The starting design is a nanobody set against a phosphopantetheine-binding protein from Thermodesulfobacteriota.

Target sequence: MELIEELKQLMLEVGVEPAVVEQLDPSRLLAQQGVDSLDGPAFVMAVERRYGINISDADALRLKTLENFADRIGAGR

Starting nanobody: EVQLVESGGGLVQPGGSLRLSCAASGRLNSNVTVGWFRQAPGKGRELVASIFISTGKTYYPDSVEGRFTISRDNAKRMVYLQMNSLRAEDTAVYYCAAKEIIRPGVSEKYWGQGTQVTVSS

Here is the predicted structure of the unmutated complex.
């Protein structure tokens, strides 16, 4: 399964609406595509748990697109 | 059924501090993010802090730059916003909000009524 598709599945798991998830463009800002500002903390934690990485508060501020998250995961933790 | 009630707002001098409280009544599971938002006159509502209740992990946008701290007391079902070094531009109505994960693809969002914070000499 492609990493972007795994991240979209995690968005569903944290309660983001399916119609929003289906339309997510990986290169565009999540905040401009219907992802609620309150979805961020749960999604970051879901990513941490799924991929065994630690995303600091400073890192989380820079992760604004699905591609940003994918790049962070690919950096090996 | 879930209700959020803010308190602790008021008038404070520049440089001062205030602590806002958000009390939750009703049933909330631990898969919930609580956040504080503010809305200044003529502006949109903006997030200033959030916390994931089960782990206590916090998130802050760039705009607050370390002056605000969100915290929780799960036993009392309370979330707090400690605001330090207050400035006139922090004047706004502050809202507590919660987003509860119900199941994949489904969440519920709740808002409080707001509490006024005014920073003025």
């Amino acid at each position: 399964m492609e990493l972007i598709e795994e991240l979209k599945q995690l968005m569903l798991e944290v309660g983001v609406e399916p119609a929003v998830v289906e339309q997510l463009d990986p290169s565009r800002l999540l905040a401009q595509q219907g992802v609620d500002s309150l979805d961020g903390p749960a999604f970051v934690m879901a990513v941490e748990r799924r991929y065994g990485i630690n995303i600091s508060d400073a890192d989380a501020l820079r992760l604004k697109t699905l591609e940003n998250f994918a790049d962070r995961i690919g950096a090996g933790r | 059924e879930v209700q959020l009630v803010e308190s602790g707002g008021g008038l404070v001098q520049p440089g001062g501090s205030l602590r806002l409280s958000c009390a939750a009544s009703g049933r909330l599971n631990s898969n919930v993010t609580v956040g504080w938002f503010r809305q200044a006159p003529g502006k949109g509502r903006e997030l200033v802090a959030s916390i994931f209740i089960s782990t206590g992990k916090t998130y802050y946008p760039d705009s607050v730059e370390g002056r605000f701290t969100i915290s929780r007391d799960n036993a009392k079902r309370m979330v707090y916003l400690q605001m330090n070094s207050l400035r006139a531009e922090d004047t706004a109505v502050y809202y507590c909000a919660a987003k509860e994960i119900i199941r994949p693809g489904v969440s519920e969002k709740y808002w409080g009524q707001g509490t006024q914070v005014t920073v003025s000499s």

Numbering runs sequentially along each chain, without an antibody scheme. Every structure and outcome here is computed, with effects on binding inferred from modelled complexes rather than measured.

The binder's CDR1 Thr33 rests on target Leu38 and Pro41, and its framework Phe37 also meets Leu38. In CDR2, Phe52 and Thr55 cover target Met45, while Lys57 pairs with target Glu48. CDR3 runs along target residues 12 to 15 and presents Lys99 and Lys109 to an acidic patch around target Asp36. Each mutant is built on and compared with the template, the best design so far.

## Mutant 1

What happens when p.Ile101Leu moves a branch point in CDR3?

Result: The mutant comes out behind in the prediction. Leucine still touches target Val14, but binder Pro104 loses target Glu13. Side-chain shape may therefore help position the neighbouring loop.

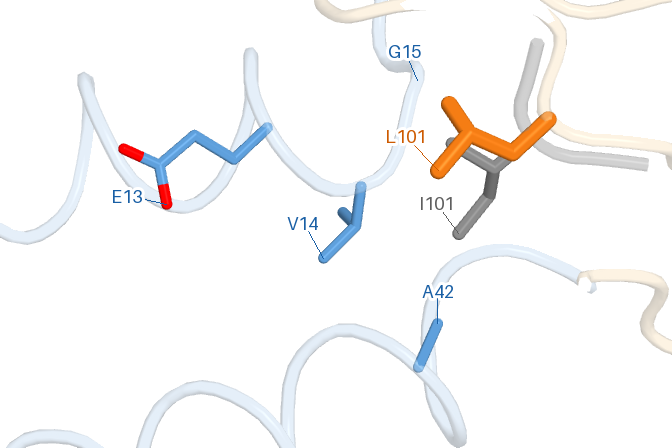
Binder p.Ile101Leu near target Glu13, Val14 and Gly15, with the old side chain gray, the new one orange and target residues blue. Dashes in these pictures mark polar contacts in a single prediction; the text counts only contacts that most of the models share.

## Mutant 2

How does p.Ser50Tyr+p.Gly105Asp, spanning CDR2 and CDR3, fare?

Result: It underperforms badly in silico, with no reliable placement on the target. In the template, Ser50 grazes target Leu38 and Pro41, and Gly105 hydrogen-bonds to target Leu12, backbone to backbone. Either larger side chain could crowd the interface.

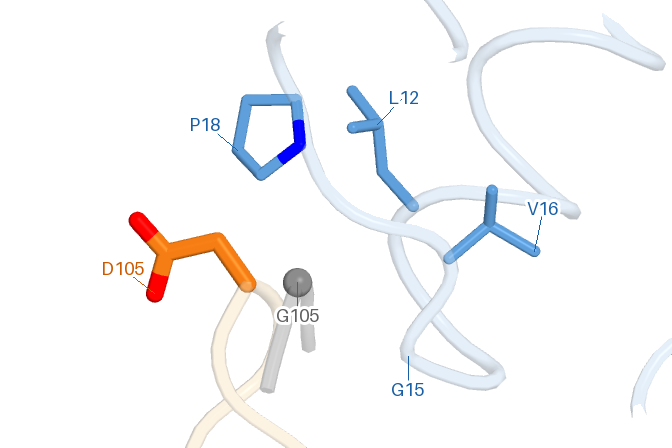
Binder p.Gly105Asp near target Leu12, Gly15, Val16 and Pro18.

## Mutant 3

Does the hydroxyl that p.Phe52Tyr adds to CDR2 matter?

Result: The prediction is about level, and the template stays. Both rings lie against target Ala42 and Met45, so the hydroxyl appears tolerated without contributing.

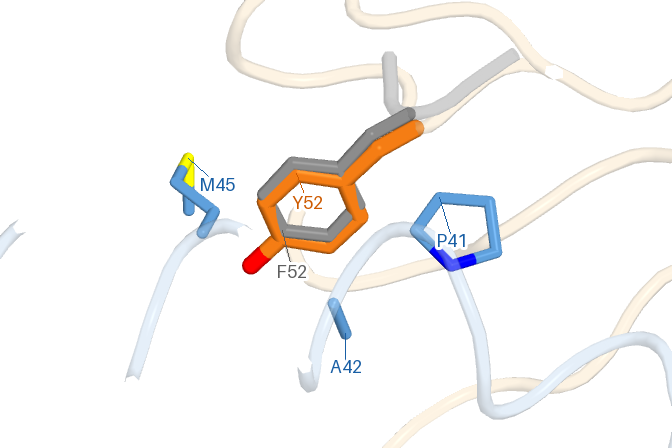
Binder p.Phe52Tyr beside target Pro41, Ala42 and Met45.

## Mutant 4

What does p.Thr33Val+p.Val34Gly+p.Pro104Ile do across CDR1 and CDR3?

Result: This mutant underperforms in silico. Binder residue 33 trades target Leu38 and Pro41 for Ala42, Gly34 loses a faint touch on Leu38, and Ile104 reaches target Leu12 as well as Glu13. Binder Lys99 gives up its salt bridge to target Asp36, though Lys109 gains one to target Asp39. The rearrangement cannot be pinned on one substitution.

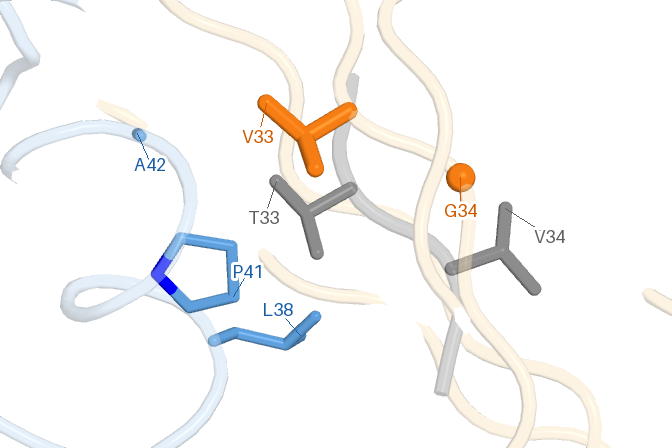
Binder p.Thr33Val+p.Val34Gly near target Leu38, Pro41 and Ala42.

## Mutant 5

What follows from p.Ala98Trp at the base of CDR3?

Result: The mutant comes out behind in the prediction. Alanine skims target Leu38, whereas tryptophan finds no stable partner. Binder Thr33 loses target Leu38 and Pro41, and binder Thr55 loses target Met45. Despite new contacts elsewhere, the bulk seems to shift the binder unfavorably.

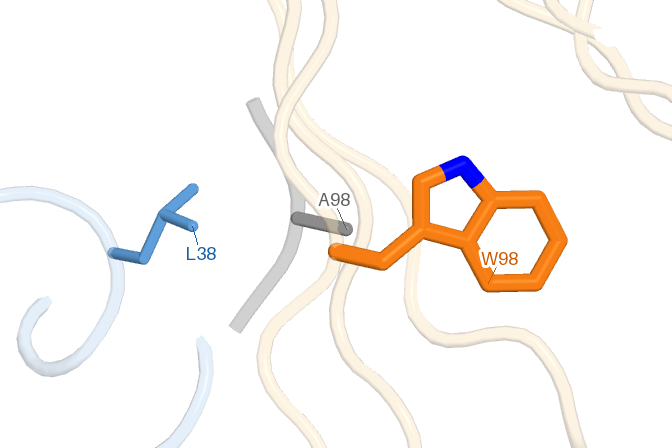
Binder p.Ala98Trp near target Leu38.

## Mutant 6

How does p.Pro104Arg, a positive charge in CDR3, compare?

Result: It outperforms the template in silico and replaces it. Proline simply rests on target Glu13. Arginine lies along target Leu12 and Glu13, forms a salt bridge with Glu13 and hydrogen-bonds to target Gln9. Its long stem and charged tip plausibly suit this partly oily, partly acidic helix.

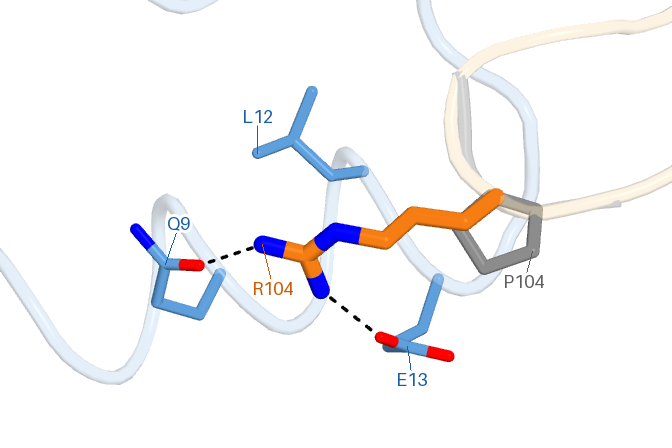
Binder p.Pro104Arg beside target Gln9, Leu12 and Glu13.

## Mutant 7

What comes of placing arginines in CDR1 and CDR2 with p.Asn31Arg+p.Lys57Arg?

Result: The pair comes out ahead in the prediction and is carried forward. Where Asn31 has no lasting contact, Arg31 hydrogen-bonds to the backbone of target Glu13. Binder Arg57 keeps lysine's salt bridge to target Glu48, adds one to target Asp57, and lies against target Pro41 and Val44. Arginine's broad tip can span neighbouring acids, but either substitution may supply the gain.

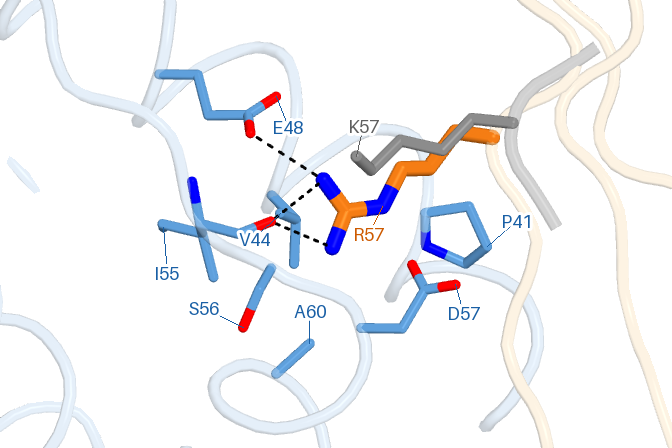
Binder p.Lys57Arg among target Pro41, Val44, Glu48, Ile55 and Asp57.

## Mutant 8

What is the effect of p.Thr55Gly+p.Lys99Phe in CDR2 and CDR3?

Result: The mutant comes out far behind in the prediction, and its docking is uncertain. The template's Thr55 only brushes target Met45, while its Lys99 forms salt bridges with target Asp36 and Asp39. Losing that charge is the likelier cause, though this pair cannot establish it.

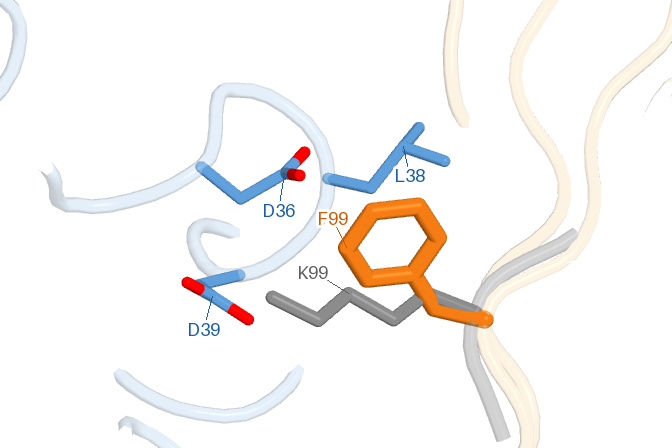
Binder p.Lys99Phe, overlaid on the template's pose, near target Asp36, Leu38 and Asp39.

## Mutant 9

And what does p.Lys99Tyr do by itself?

Result: It underperforms severely in silico, leaving no dependable binding pose. Lysine lays its stem against target Leu38 and its charge between target Asp36 and Asp39. Tyrosine is neutral and bulkier, so this isolated change suggests the site needs a slender cation.

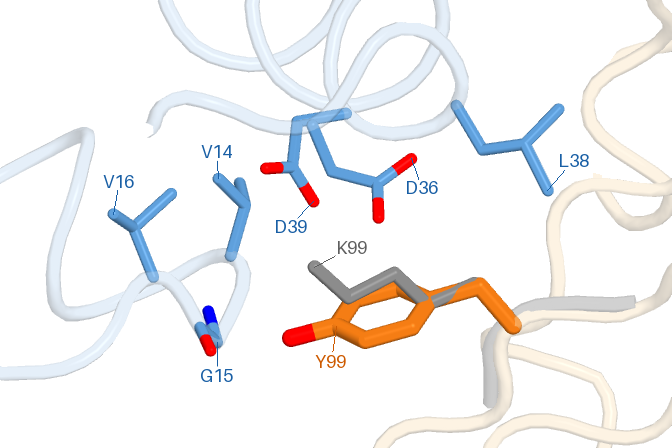
Binder p.Lys99Tyr, overlaid on the template's pose, near target Asp36, Leu38 and Asp39.

## Mutant 10

Does trimming CDR2 with p.Thr58Ala make a difference?

Result: The two designs roughly tie in silico, so the template stands. Either residue only skims target Asp57, consistent with a peripheral position. Binder Arg57 loses target Pro41 at no evident cost.

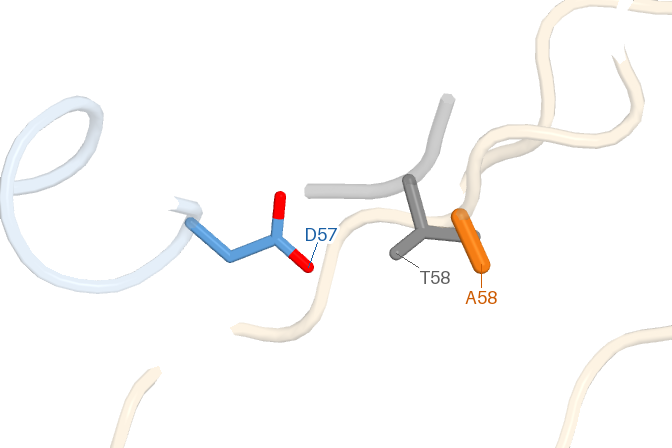
Binder p.Thr58Ala near target Asp57.

## Mutant 11

What happens when p.Arg57Glu reverses a CDR2 charge?

Result: This mutant comes out far behind in the prediction. The salt bridges to target Glu48 and Asp57 disappear, as does the hydrogen bond to target Ile55's backbone. Glutamate touches target Met45 but sits near the like-charged Glu48, and binder Thr33 loses target Leu38. Repulsion replacing attraction is the probable explanation.

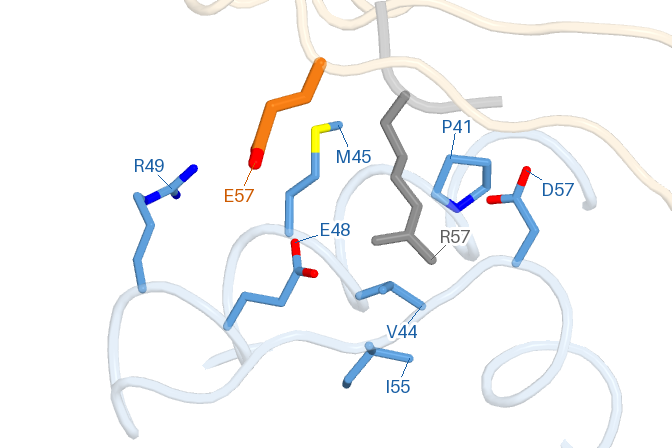
Binder p.Arg57Glu near target Met45, Glu48, Ile55 and Asp57.

## Mutant 12

How does the CDR2 combination p.Phe52Tyr+p.Thr58Ala+p.Tyr59Trp perform?

Result: It outperforms the template in silico, and all three substitutions are kept. Binder residue 59 moves from target Leu61 to Pro41 and Met45, a hydrophobic surface suited to tryptophan. Tyr52 retains Met45 but loses target Pro41 and Ala42, while Ala58 stays marginal. The other two changes were neutral singly on earlier templates, which points toward Trp59 without isolating it.

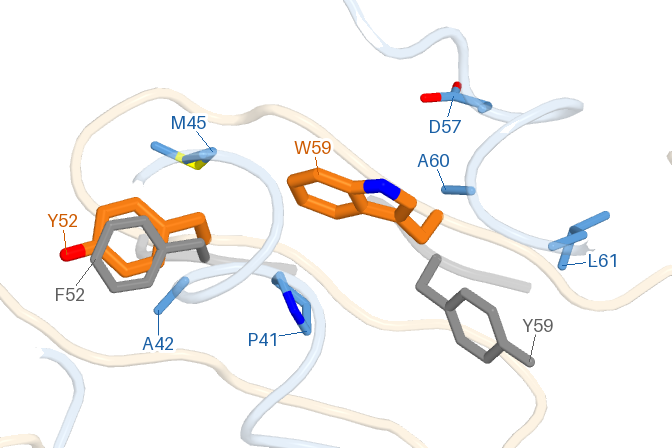
Binder p.Phe52Tyr+p.Tyr59Trp near target Pro41, Ala42, Met45 and Leu61.

## Mutant 13

Where does p.Val34Ala+p.Gly105Arg, in CDR1 and CDR3, leave the design?

Result: It comes out well behind in the prediction. Ala34 grazes target Leu38 as valine does. Arg105 touches target Leu12 but lacks glycine's backbone hydrogen bond, and binder Arg104 loses its packing against target Leu12 and Glu13. A side chain at 105 may displace the loop, although the change at 34 could contribute.

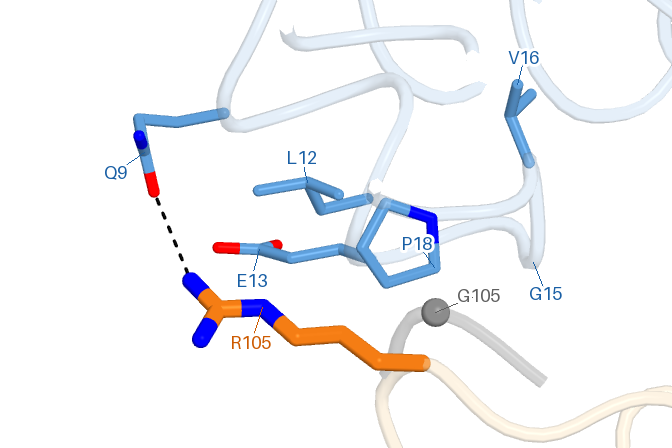
Binder p.Gly105Arg near target Gln9, Leu12, Glu13 and Gly15.

## Mutant 14

What does p.Arg103Asp, a charge reversal in CDR3, do?

Result: The prediction is essentially unchanged, and the template is retained. Both residues make only glancing contact with target Leu12 and Gly15. Charge seems to matter little where no charged partner is engaged.

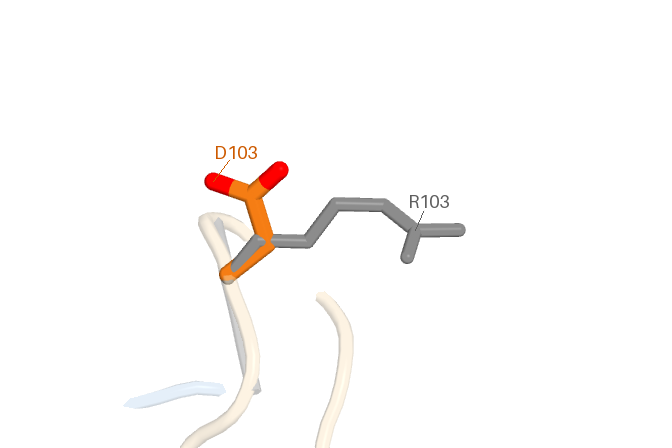
Binder p.Arg103Asp, with no target residue close enough to be drawn.

## Mutant 15

How does p.Arg57Tyr+p.Ser107Thr fare in CDR2 and CDR3?

Result: The mutant underperforms heavily in silico, with no trustworthy docking. Tyrosine cannot reproduce arginine's salt bridges to target Glu48 and Asp57. Threonine adds a methyl where binder Ser107 hydrogen-bonds to the backbone of target Gly15. Lost charge, crowding or both could be responsible.

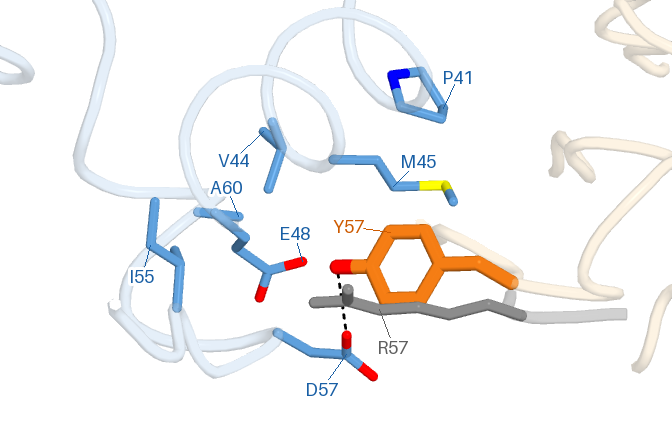
Binder p.Arg57Tyr near target Met45, Glu48, Ile55 and Asp57.

## Mutant 16

What follows from the opposite charges that p.Tyr52Lys+p.Gly105Asp introduces?

Result: The design comes out far behind in the prediction, its position on the target unresolved. Lysine replaces a ring that covers target Met45, and aspartate replaces the glycine bonded to target Leu12. Every mutant altering Gly105 has fallen sharply, which implicates that position, although none changes it alone.

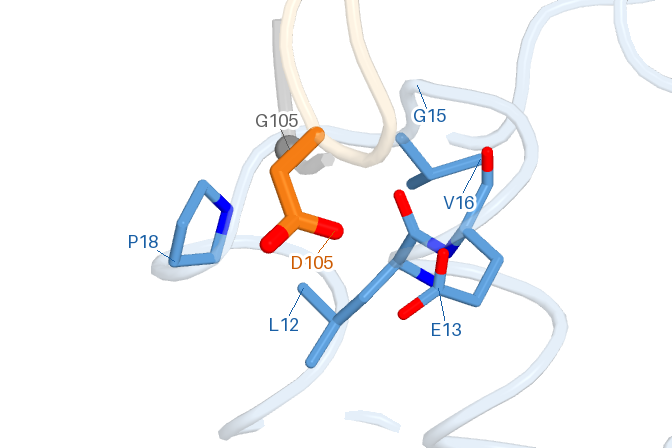
Binder p.Gly105Asp, overlaid on the template's pose, near target Leu12, Glu13 and Gly15.

## Mutant 17

What does p.Lys99Val+p.Ile101Met+p.Arg104Lys do within CDR3?

Result: It underperforms by a wide margin in silico, and no credible pose emerges. Valine removes the charge facing target Asp36 and Asp39, methionine reshapes the contact with target Val14, and lysine shortens the reach toward target Gln9 and Glu13. Given p.Lys99Tyr, losing binder Lys99 may be enough, but the effects are not separated.

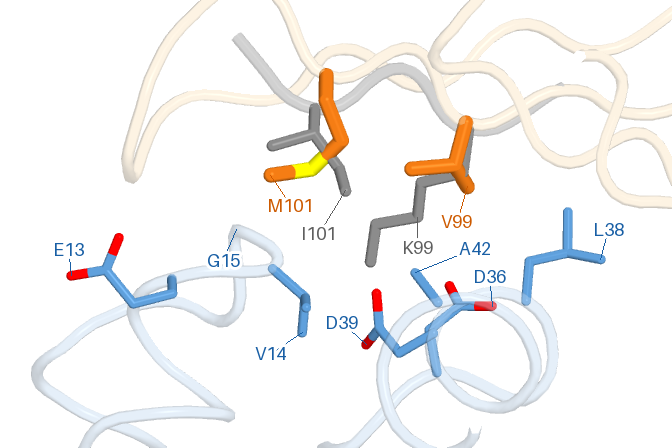
Binder p.Lys99Val+p.Ile101Met, overlaid on the template's pose, near target Val14, Asp36, Leu38 and Asp39.

## Mutant 18

How does a flexible chain compare with a ring in CDR2, as in p.Trp59Met?

Result: The mutant is about even in silico, so tryptophan stays. Methionine keeps target Pro41 and exchanges target Met45 for Gly40 and Val44, while binder Thr55 picks up Met45. Hydrophobic coverage seems to count more here than aromaticity.

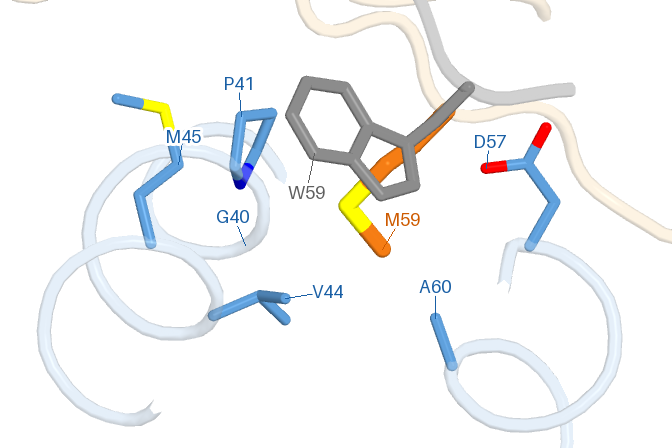
Binder p.Trp59Met near target Gly40, Pro41, Val44 and Met45.

## Mutant 19

What happens when p.Gly35Tyr adds a ring at the end of CDR1?

Result: The mutant comes out far behind in the prediction, without a convincing bound arrangement. Glycine only just reaches target Leu38, yet light contact need not mean spare room. Tyrosine probably crowds Leu38 or the binder residues around it.

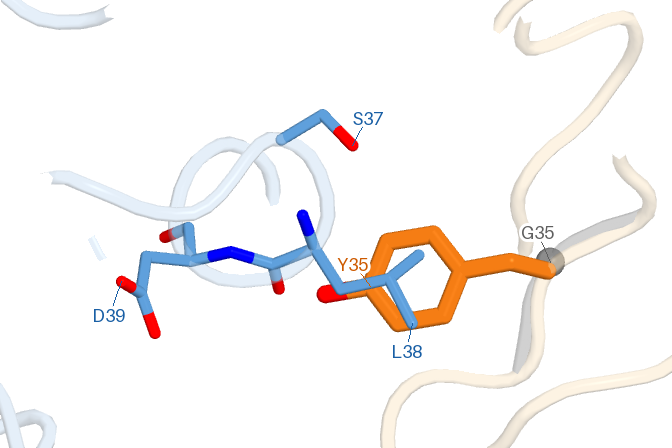
Binder p.Gly35Tyr, overlaid on the template's pose, near target Ser37, Leu38 and Asp39.

## What the predictions favor

The best design is mutant 12, which carries p.Asn31Arg+p.Phe52Tyr+p.Lys57Arg+p.Thr58Ala+p.Tyr59Trp+p.Pro104Arg. It comes out far ahead of the starting nanobody in the prediction, with a confidently modelled interface.

Final nanobody: EVQLVESGGGLVQPGGSLRLSCAASGRLNSRVTVGWFRQAPGKGRELVASIYISTGRAWYPDSVEGRFTISRDNAKRMVYLQMNSLRAEDTAVYYCAAKEIIRRGVSEKYWGQGTQVTVSS

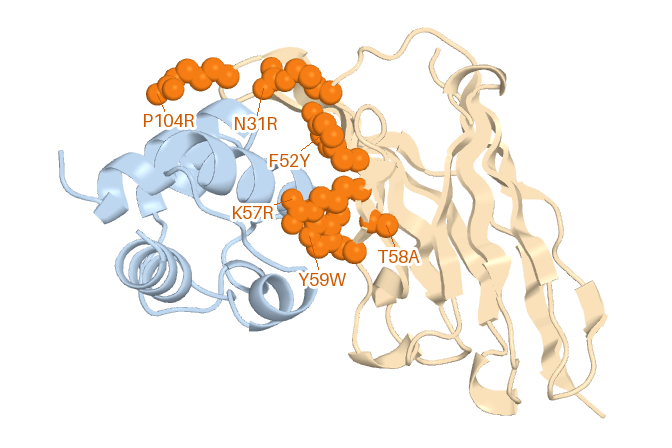
The final complex, with the target pale blue, the binder pale orange and side chains that differ from the start as orange spheres.

The predictions favor positive side chains placed directly against the target's acids. Binder Lys99 meets target Asp36 and Asp39, supported by binder Lys109 at Asp36. Binder Arg57 spans target Glu48 and Asp57, and binder Arg104 engages target Glu13 and Gln9.

Between these charges, the models favor fitted hydrophobic contact: binder Thr33 and Phe37 around target Leu38, phenylalanine or tyrosine at binder position 52 over target Met45, tryptophan or methionine at 59 over target Pro41, and binder Ile101 against target Val14. Binder Arg31, Gly105 and Ser107 hydrogen-bond to the target backbone at Glu13, Leu12 and Gly15, respectively. Binder positions 58 and 103 tolerate the changes tried.

The predictions argue against removing the binder's charge at 99, putting an acid at 57, adding large rings at 35 or 98 and, less certainly, giving position 105 a side chain.